An arginine, with its long, positively charged side chain, sits in a loop beside a threonine and a glutamine on the target, a DUF6957 domain-containing protein from Gammaproteobacteria. That loop, other loops and nearby helices form the site for an antibody Fv. Every structure and outcome here is a computed prediction, and none comes from an assay.

Target sequence: MKSLKEITELLYASGVPMPGSSMSDEDALSYARKNFPCGNFCLVRDWLWLDIETTDAQRHALEKTQRQPALIYAHQVVFDSERRWDVGDFVRSSLLHQFSKGFHFKTLNSVYLLLGPGSRKRANAGTIACLI

Starting Fv: VH: QVQLQQPGAELVMPGASVKLSCKASGYTSEAYLMHWVKQRPGEGLEWIGEIVINNGNTNDNQKFKGKATLTVDKSSSTAYMQLSSLTSEDSAVYYCARDDDELAFLLVMAYWGQGTSVTVSS VL: DIQMTQSPSSLSASLGGKVTITCKASQDIKKDVAWYQHKPGKGPRLLIHYASILQPGIPSRFSGSGSGRDYSFSISNLEPVDIATYYCLQTYKGYTFGAGTKLELK

Computed backbone of the complex, before any changes:
């Protein structure tokens, strides 16, 4: 059983710095509406890129379904076009499909636009399984 | 709540084919997989394969190559499994199951249909 | 392929009692184990994932533990609604179910 301490260390301890978009929240929202006019976007700040420790077999199975063993955990939702989360909520994405333009974290159904600096960390599956 | 609806029973002749359906409903915010699982009478569960609902990509158990073919109809949120060249060995209950968005990286089957009982007449 | 040896194949136990079911993997599977309850006429129900983490809404009298190759599942304070067949599933490499354990009440 993963302890609260392990989860807290994953979410709040330092990781490898990673840049995101420097756009203001207002500019990022205008950008998102222009580039994703049908919705399915979420603007986030204070985000973590979590690389999930998986076996080669597990990674292969994910890749056959166009997914990669990575996800975003963000401490702050700036805006969610589908209103799945309120402003200021934390959010955990589903698995990565494609990363582009230095801040487009696309899952199979959504894009998470990574605003401001974040960090990148490796995490074991058990710790990620305990994130709610 | 995610719900998976399957027909209850199918009676089929040896050598024929049957196409089983699994219709998903309920809320979800992310893409998901549909799995298919076989259970012969008095036996355990056996994984057949999985299909991505949004694009139809599959990962299949080699044991069922040539026997089971997985497809999807995106417009109706329905997954299908066709069983071909039926024999008595194919008489079983067939379940569909899908992942949970939060548990997808663990590859576990979180939500299950009630199963379709396929009987291949002798 | 990873084999999952589940034992026992059947159990009889008294109401209010405790039972333990085991699954042994043919290799280390790093806690990539789930446990399911299966009742006739219904689909299997996920109880536990990652060896020991209960699904939301599952009573705390269900528990799981283990590491490496050896995994256990227990039900305490048995109730009539617990009559079912129980399966382990490994997802470390492919998908392998244990053969199942049928639970009956005395």
């Amino acid at each position: 059983m993963k302890s609260l301490k392990e989860i807290t260390e994953l979410l709040y301890a330092s990781g490898v710095p990673m840049p995101g978009s420097s756009m203001s929240d207002e500019d990022a929202l205008s950008y998102a509406r222009k580039n994703f006019p049908c919705g399915n976007f979420c603007l986030v700040r204070d985000w973590l890129w979590l690389d999930i420790e998986t076996t080669d077999a597990q990674r292969h199975a994910l890749e056959k379904t166009q997914r990669q063993p990575a996800l975003i955990y963000a401490h702050q939702v700036v805006f969610d076009s589908e209103r799945r989360w309120d402003v200021g909520d934390f959010v955990r994405s589903s698995l990565l499909h494609q990363f582009s333009k230095g801040f487009h974290f696309k899952t199979l159904n959504s894009v998470y636009l990574l605003l401001g600096p974040g960090s990148r960390k490796r995490a074991n599956a058990g710790t990620i399984a305990c994130l709610i | 709540q995610v719900q998976l609806q399957q027909p209850g029973a199918e009676l089929v002749m040896p050598g024929a084919s049957v196409k089983l359906s699994c219709k998903a409903s309920g809320y979800t915010s992310e893409a998901y997989l549909m799995h298919w699982v076989k259970q012969r009478p008095g036996e355990g569960l056996e994984w057949i394969g999985e299909i991505v609902i949004n694009n139809g990509n599959t990962n299949d158990n080699q044991k069922f190559k040539g026997k089971a073919t997985l497809t999807v109809d995106k417009s109706s949120s329905t997954a299908y499994m066709q069983l071909s060249s039926l024999t008595s060995e194919d008489s079983a209950v067939y379940y569909c199951a899908r992942d949970d968005d939060e548990l997808a990286f663990l590859l576990v089957m979180a939500y299950w249909g009630q199963g379709t009982s396929v009987t291949v007449s002798s | 392929d990873i084999q999952m040896t589940q034992s026992p194949s059947s159990l009889s136990a008294s109401l209010g009692g405790k039972v333990t079911i085991t699954c042994k993997a043919s290799q280390d599977i790093k806690k990539d184990v789930a446990w399911y309850q299966h009742k006739p006429g219904k689909g299997p129900r996920l109880l536990i994932h990652y060896a020991s983490i209960l699904q939301p809404g599952i009573p705390s009298r269900f528990s799981g533990s283990g590491s490496g190759r050896d995994y256990s599942f227990s039900i305490s304070n048995l109730e009539p609604v617990d009559i079912a067949t129980y399966y382990c599933l490994q997802t470390y490499k492919g998908y392998t179910f244990g053969a199942g354990t049928k639970l009956e009440l005395k």

Antibody residues are marked HC (heavy chain) or LC (light chain) and numbered sequentially along each chain. Unmarked residues are the target's. Each design is compared with the parent, the best design so far.

At the start, HC Phe105 in CDR-H3 lies against a hydrophobic patch of Ile52, Leu95, Ala125, Ile128 and Ala129. HC Asp99 forms a salt bridge with the loop arginine, Arg67, and HC Leu33 and HC Val52 rest on Thr65.

Problem: Is it correct to say that HC V52P, N55D and L103F with LC D32N outperform the parent in predicted binding?

Solution: Correct, and this design becomes the parent. In CDR-H3, HC Phe103 rests on Ala129, whereas leucine only brushed Arg92. In CDR-H2, HC Pro52 trades Thr65 for Lys64, which HC Asp55 grazes. LC Asn32 keeps the aspartate's hydrogen bond to Gln58, and HC Phe105 adds one through its backbone. Extra hydrophobic contact may help, but no single mutation can be credited.

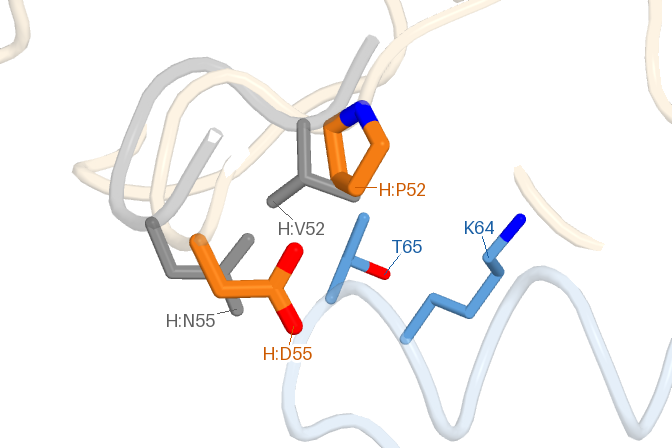
HC V52P and N55D near Lys64 and Thr65, with the old binder overlaid on the new pose (old side chains gray, new ones orange, target residues blue). Each close-up shows one of several predicted models, with close polar atoms joined by dashes; the text follows the consensus of the predictions, so the two can differ.

Problem: Should you expect HC S29F, N54E, D55N and A104P to leave binding intact, or change it?

Solution: Change it, for the worse in the prediction. HC Pro104 reaches Ala129, but HC Phe29 finds no steady partner, and HC Glu54 and HC Asn55 only graze Lys64. The Fv shifts, losing its packing on Lys64 and Thr65 and the HC Asp99 salt bridge. Proline's backbone constraint may reshape CDR-H3.

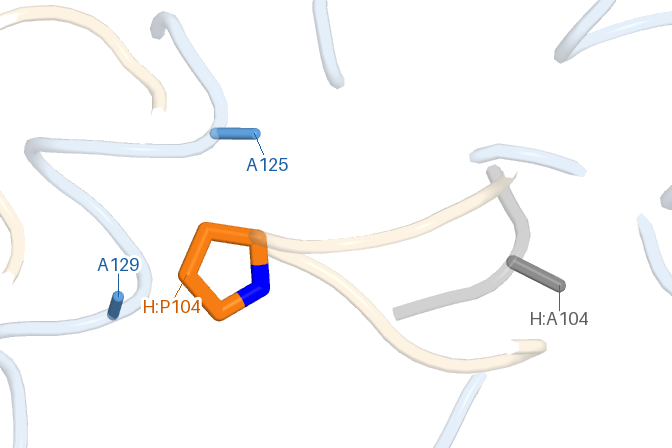
HC A104P with Ala125 and Ala129, the old binder overlaid on the new pose.

Problem: With HC P52V and D99S, would you call the result a stronger or weaker binder?

Solution: Stronger, as modelled, and both mutations carry forward. The restored HC Val52 leans on Lys64 as proline did. HC Ser99 gives up the salt bridge to Arg67, but CDR-H1 now engages that loop. HC Ser29 and the HC Ala31 backbone hydrogen-bond to Arg67, and HC Ala31 nestles against Gln66. The arginine also has a salt bridge with HC Asp101, so removing one acid may let it settle among better partners.

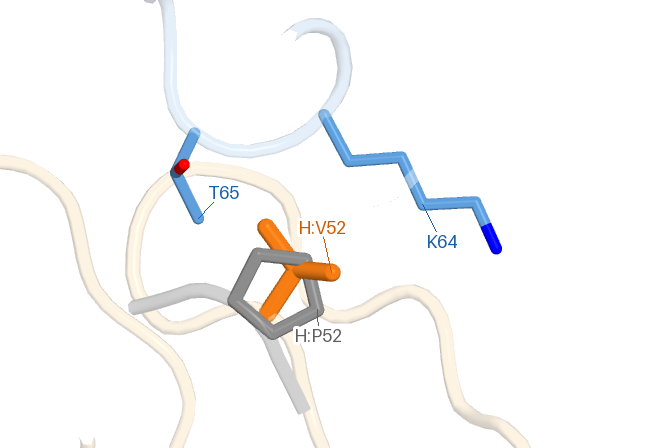
HC P52V beside Lys64 and Thr65.

Problem: Do HC S29F and L106I with LC Y50F and I53L improve binding, or are they a liability?

Solution: They are a predicted liability. HC Phe29 has no hydroxyl to bond with Arg67, and the HC Asp101 salt bridge disappears as the pose moves. LC Phe50 loses Ala125, while LC Leu53 loosens from Ala129 and Cys130. HC Ile106 gains Gln58, Ala61 and Leu62, apparently too little to compensate.

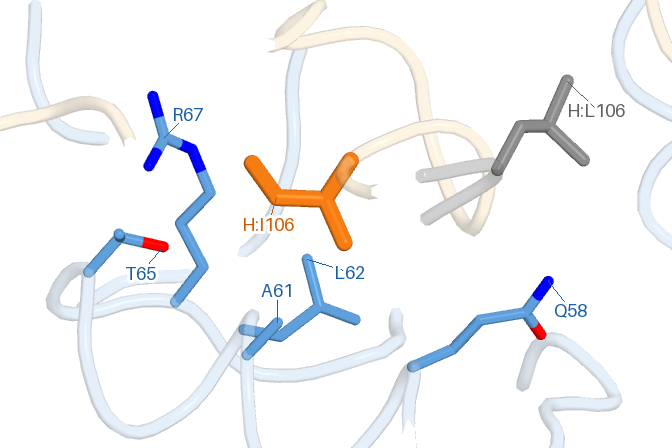
HC L106I with Gln58, Ala61, Leu62, Thr65 and Arg67, the old binder overlaid on the new pose.

Problem: Is it correct to say that HC A31E and E102D outperform the parent?

Solution: Incorrect; this design is predicted to underperform badly. HC Glu31 merely skims Arg67 and Leu108, where alanine fitted against Thr65 and Gln66 and bonded to Arg67 through its backbone. HC Asp102, one carbon shorter than glutamate, loses the Arg92 salt bridge and the Ile132 contact. HC Ser29 and HC Asp101 also release Arg67. Fit and reach seem to matter more than added negative charge.

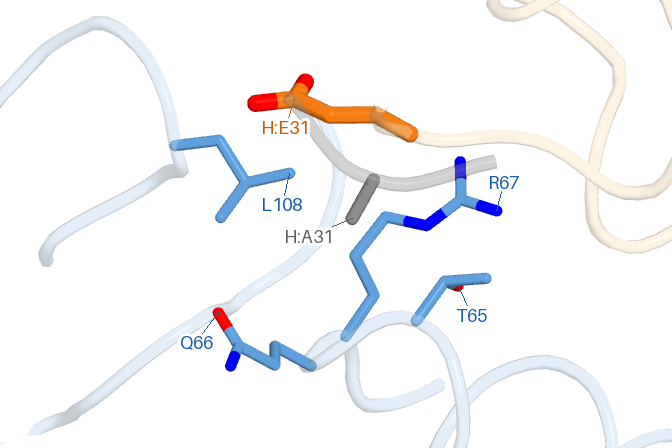
HC A31E with Thr65, Gln66, Arg67 and Leu108.

Problem: Should you expect HC A31N, Y32T, A104Y and L107K to preserve binding, or alter it?

Solution: Alter it, with a steep predicted decline. No reliable pose emerges, so only the old contacts offer clues. Both alanines lay against the Arg67 loop, where larger side chains may not fit. HC Lys107 puts a charge where leucine covered Ala57 and Gln58, while HC Tyr32 had only brushed Thr65.

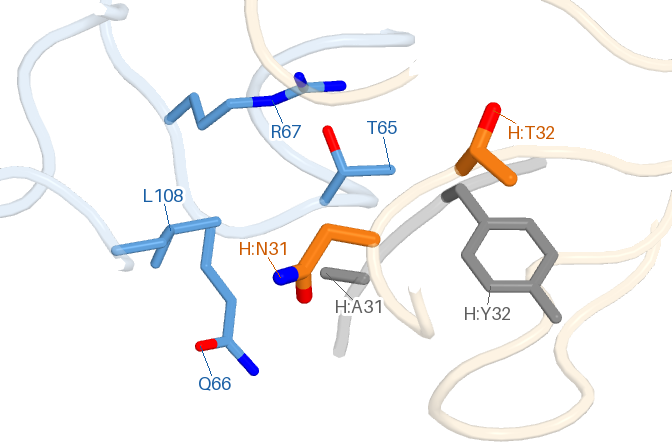
HC A31N and Y32T with Thr65, Gln66, Arg67 and Leu108.

Problem: Would HC Y32N, V52Y and L106I with LC H49G make a stronger or weaker binder?

Solution: Much weaker, by prediction. HC Tyr52 extends to Ala61, and HC Ile106 settles on Gln58 and Leu62. HC Asn32 still skims Thr65, and LC Gly49, in the framework, loses a faint contact with Ala129. The Fv moves, and HC Ser29 and HC Ala31 lose their bonds to Arg67. The new packing may come at the expense of CDR-H1.

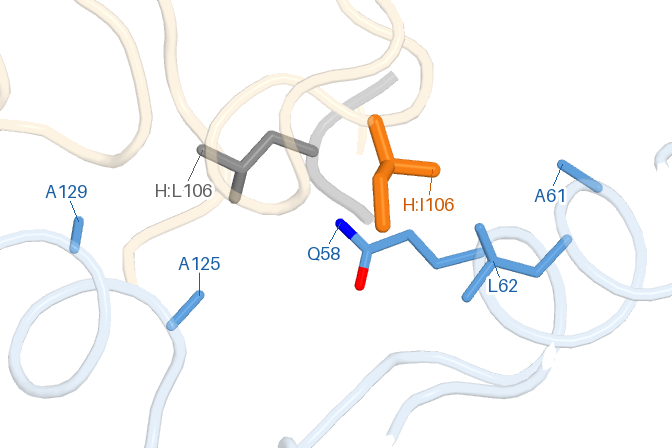
HC L106I with Gln58, Ala61, Leu62, Ala125 and Ala129.

Problem: Do HC Y32I, V52A, F105Y and L106R help binding, or hinder it?

Solution: They are predicted to hinder it severely, and the Fv cannot be placed with confidence. HC Tyr105 would bring a hydroxyl into the hydrophobic patch that phenylalanine filled, with the charge of HC Arg106 next door. Burying either is usually costly. HC Ala52 also offers Lys64 less surface than valine.

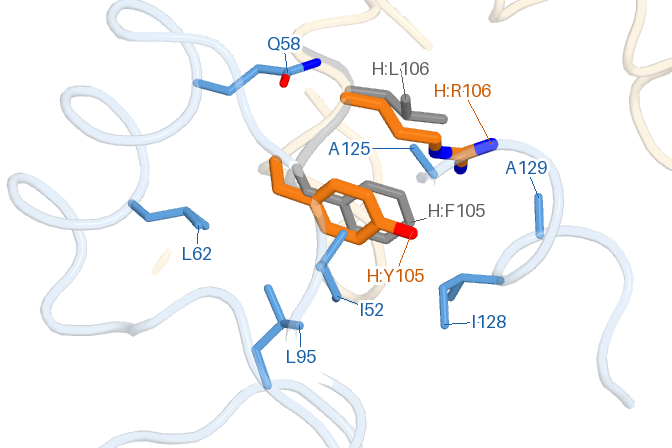
HC F105Y and L106R with Ile52, Gln58, Leu62, Leu95, Ala125, Ile128 and Ala129.

Problem: Is it correct to say that HC N54E and F105L bind better than the parent?

Solution: Incorrect; computed binding falls. Asparagine's amide bonded to the Lys64 backbone, but HC Glu54 has no steady contact. HC Leu105 leaves the patch altogether, and in the shifted pose HC Phe103 moves onto Ile52, Thr54 and Gln58. This suggests the patch favors an aromatic ring, though the rearrangement also costs CDR-H1 contacts.

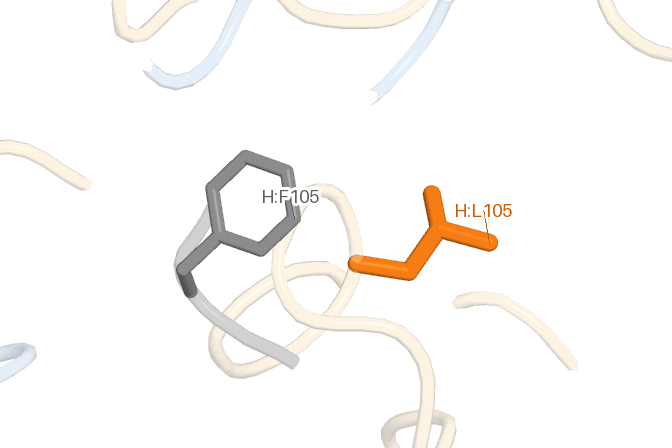
HC F105L, the old binder overlaid on the new pose, with no target residue close enough to draw.

Problem: Should you expect HC A104R and L106W with LC K31G and I53V to leave binding intact, or change it?

Solution: Change it, toward weaker predicted binding. HC Trp106 takes over Ile52, Leu62 and Leu95 in a shifted pose, while HC Phe105 loses Ile52, Leu62 and its Gln58 bond. The two rings appear to compete. HC Arg104 leaves Arg67, possibly through charge repulsion. LC Val53 drops Cys130, and LC position 31 has no steady contact before or after.

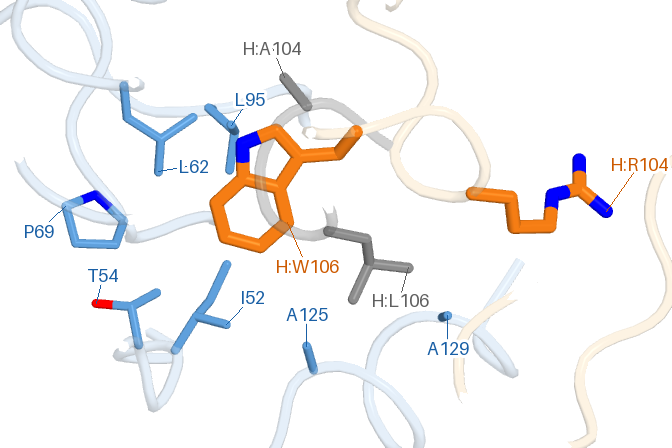
HC L106W and A104R with Ile52, Thr54, Leu62, Leu95 and Ala129, the old binder overlaid on the new pose.

Problem: With HC L33F, V52T, N54D and A104M, would you call the binder stronger or weaker?

Solution: Far weaker, as computed. HC Phe33 spreads over Ala61, Lys64 and Thr65, and HC Met104 moves from Arg67 to Thr65. HC Thr52 loosens from Lys64, and HC Asp54 loses the backbone bond there, perhaps because a carboxylate cannot donate one as an amide can. The contacts do not fully explain so large a drop.

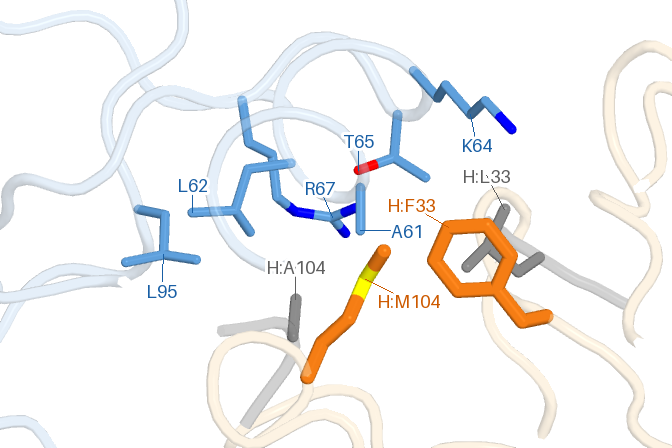
HC A104M and L33F with Ala61, Leu62, Lys64, Thr65, Arg67 and Leu95.

Problem: Do HC D101T and F105Y with LC Y50Q and I53M improve binding, or are they a liability?

Solution: They are a serious predicted liability, leaving no dependable pose. Neutral HC Thr101 cannot form a salt bridge with Arg67, and HC Tyr105 again adds a hydroxyl at the patch. The LC mutations put flexible side chains where tyrosine and isoleucine covered the helix from Ala125 to Cys130. Any of these could contribute.

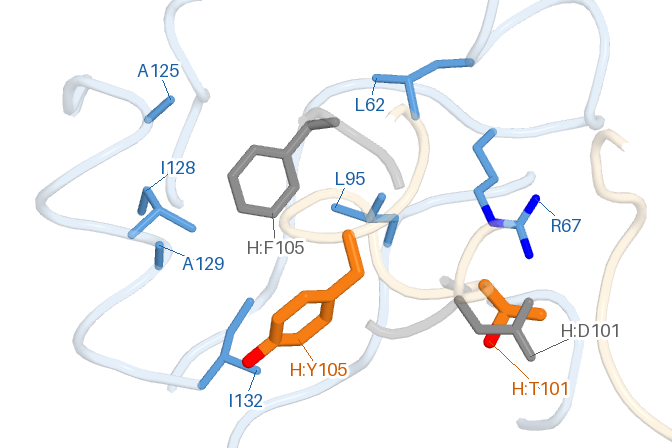
HC F105Y and D101T with Leu62, Arg67, Leu95, Ile128 and Ile132, the variant overlaid on the parent's pose.

Problem: Is it correct to say that HC S29F, A31G, D55N and A104P outperform the parent?

Solution: Incorrect; they are predicted to fall far short, with no trustworthy placement. HC Asp55 had no steady contact, but the other positions all met Arg67. HC Phe29 removes a hydroxyl, HC Gly31 removes a methyl and HC Pro104 restricts the backbone, which together may undo the fit around that loop.

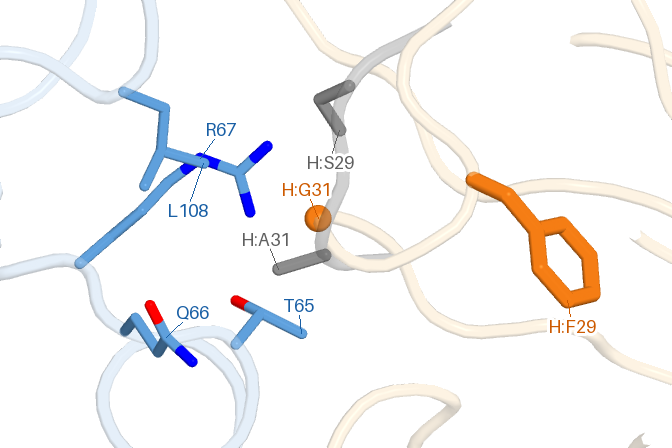
HC A31G and S29F with Thr65, Gln66, Arg67 and Leu108.

Problem: Should you expect HC A31F, L33Y and F105W with LC Y92W to preserve binding, or alter it?

Solution: Alter it, greatly for the worse in the model, which finds no convincing pose. Each mutation enlarges a residue already in contact: HC Ala31 and HC Leu33 at Thr65, HC Phe105 in the patch, and LC Tyr92 at Thr55. Crowding is a plausible cause.

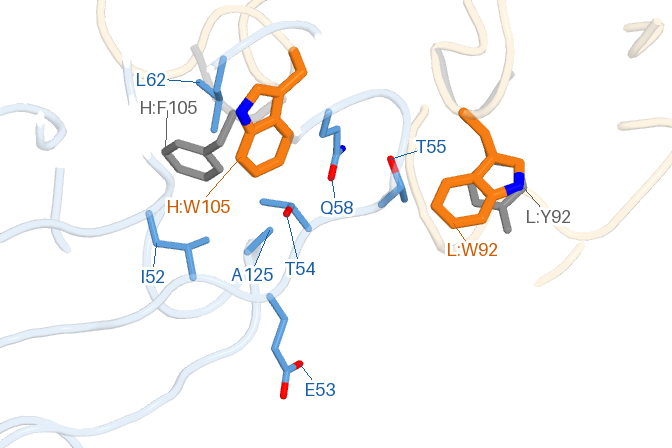
HC F105W and LC Y92W with Ile52, Thr55, Gln58, Leu62 and Ala125, the variant overlaid on the parent's pose.

Problem: Would HC A31G, L33F, N54E and D101S make a stronger or weaker binder?

Solution: Much weaker in prediction, and the pose is uncertain. HC Glu54 removes the amide that bonded to Lys64, and HC Ser101 removes the charge that paired with Arg67. The other mutations reshape the surface facing Thr65. Disturbing so many neighboring contacts probably loosens the hold on this stretch.

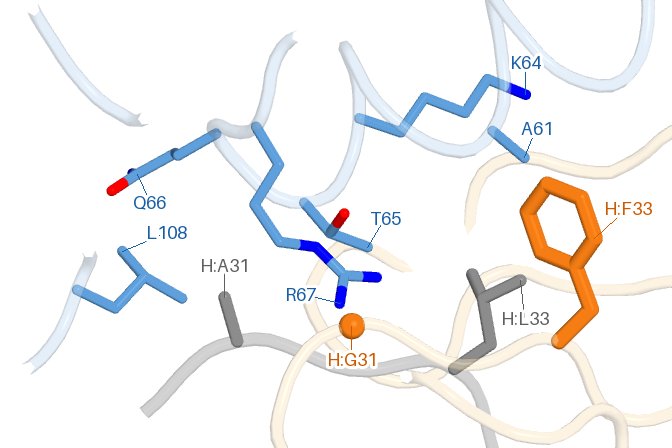
HC A31G and L33F with Ala61, Lys64, Thr65, Gln66 and Arg67.

The best design overall carries HC N55D, D99S and L103F with LC D32N. It is predicted to bind far better than the starting Fv, with moderate confidence in the modelled interface.

Final Fv: VH: QVQLQQPGAELVMPGASVKLSCKASGYTSEAYLMHWVKQRPGEGLEWIGEIVINDGNTNDNQKFKGKATLTVDKSSSTAYMQLSSLTSEDSAVYYCARSDDEFAFLLVMAYWGQGTSVTVSS VL: DIQMTQSPSSLSASLGGKVTITCKASQDIKKNVAWYQHKPGKGPRLLIHYASILQPGIPSRFSGSGSGRDYSFSISNLEPVDIATYYCLQTYKGYTFGAGTKLELK

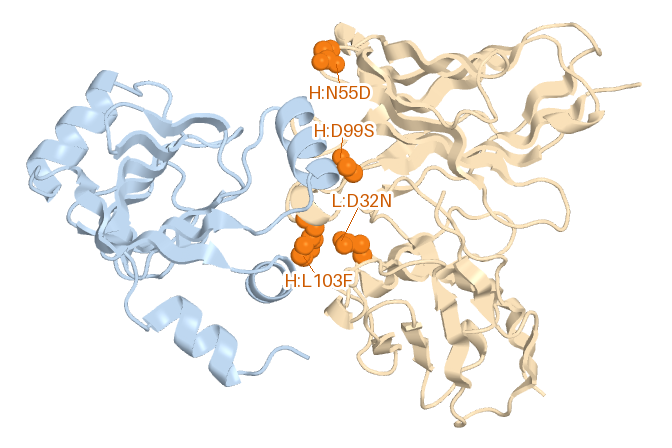
The final complex, with the target pale blue, the binder pale orange and side chains that differ from the start as orange spheres.

The predictions favor phenylalanine at HC 105, filling the patch around Ile52, Leu62, Leu95 and Ile128, with HC Phe103 alongside on Ala129 and Ile132. Around Lys64 to Arg67, they favor a small hydroxyl at HC 29, alanines at HC 31 and 104, aliphatic residues at HC 33 and 52, and an amide at HC 54. Charge pairing falls to HC Asp101 with Arg67 and HC Glu102 with Arg92, and an acid at HC 99 appears unnecessary. LC Asn32 bonds to Gln58, while LC Tyr50 and LC Ile53 cover the Ala125 to Cys130 helix.

The models disfavor replacing HC Phe105 or HC Ala31, adding bulk at HC 29, 104 or 106, placing an acid at HC 54, and removing the charge at HC 101. These mutations were only tried in combination, so each preference remains an inference.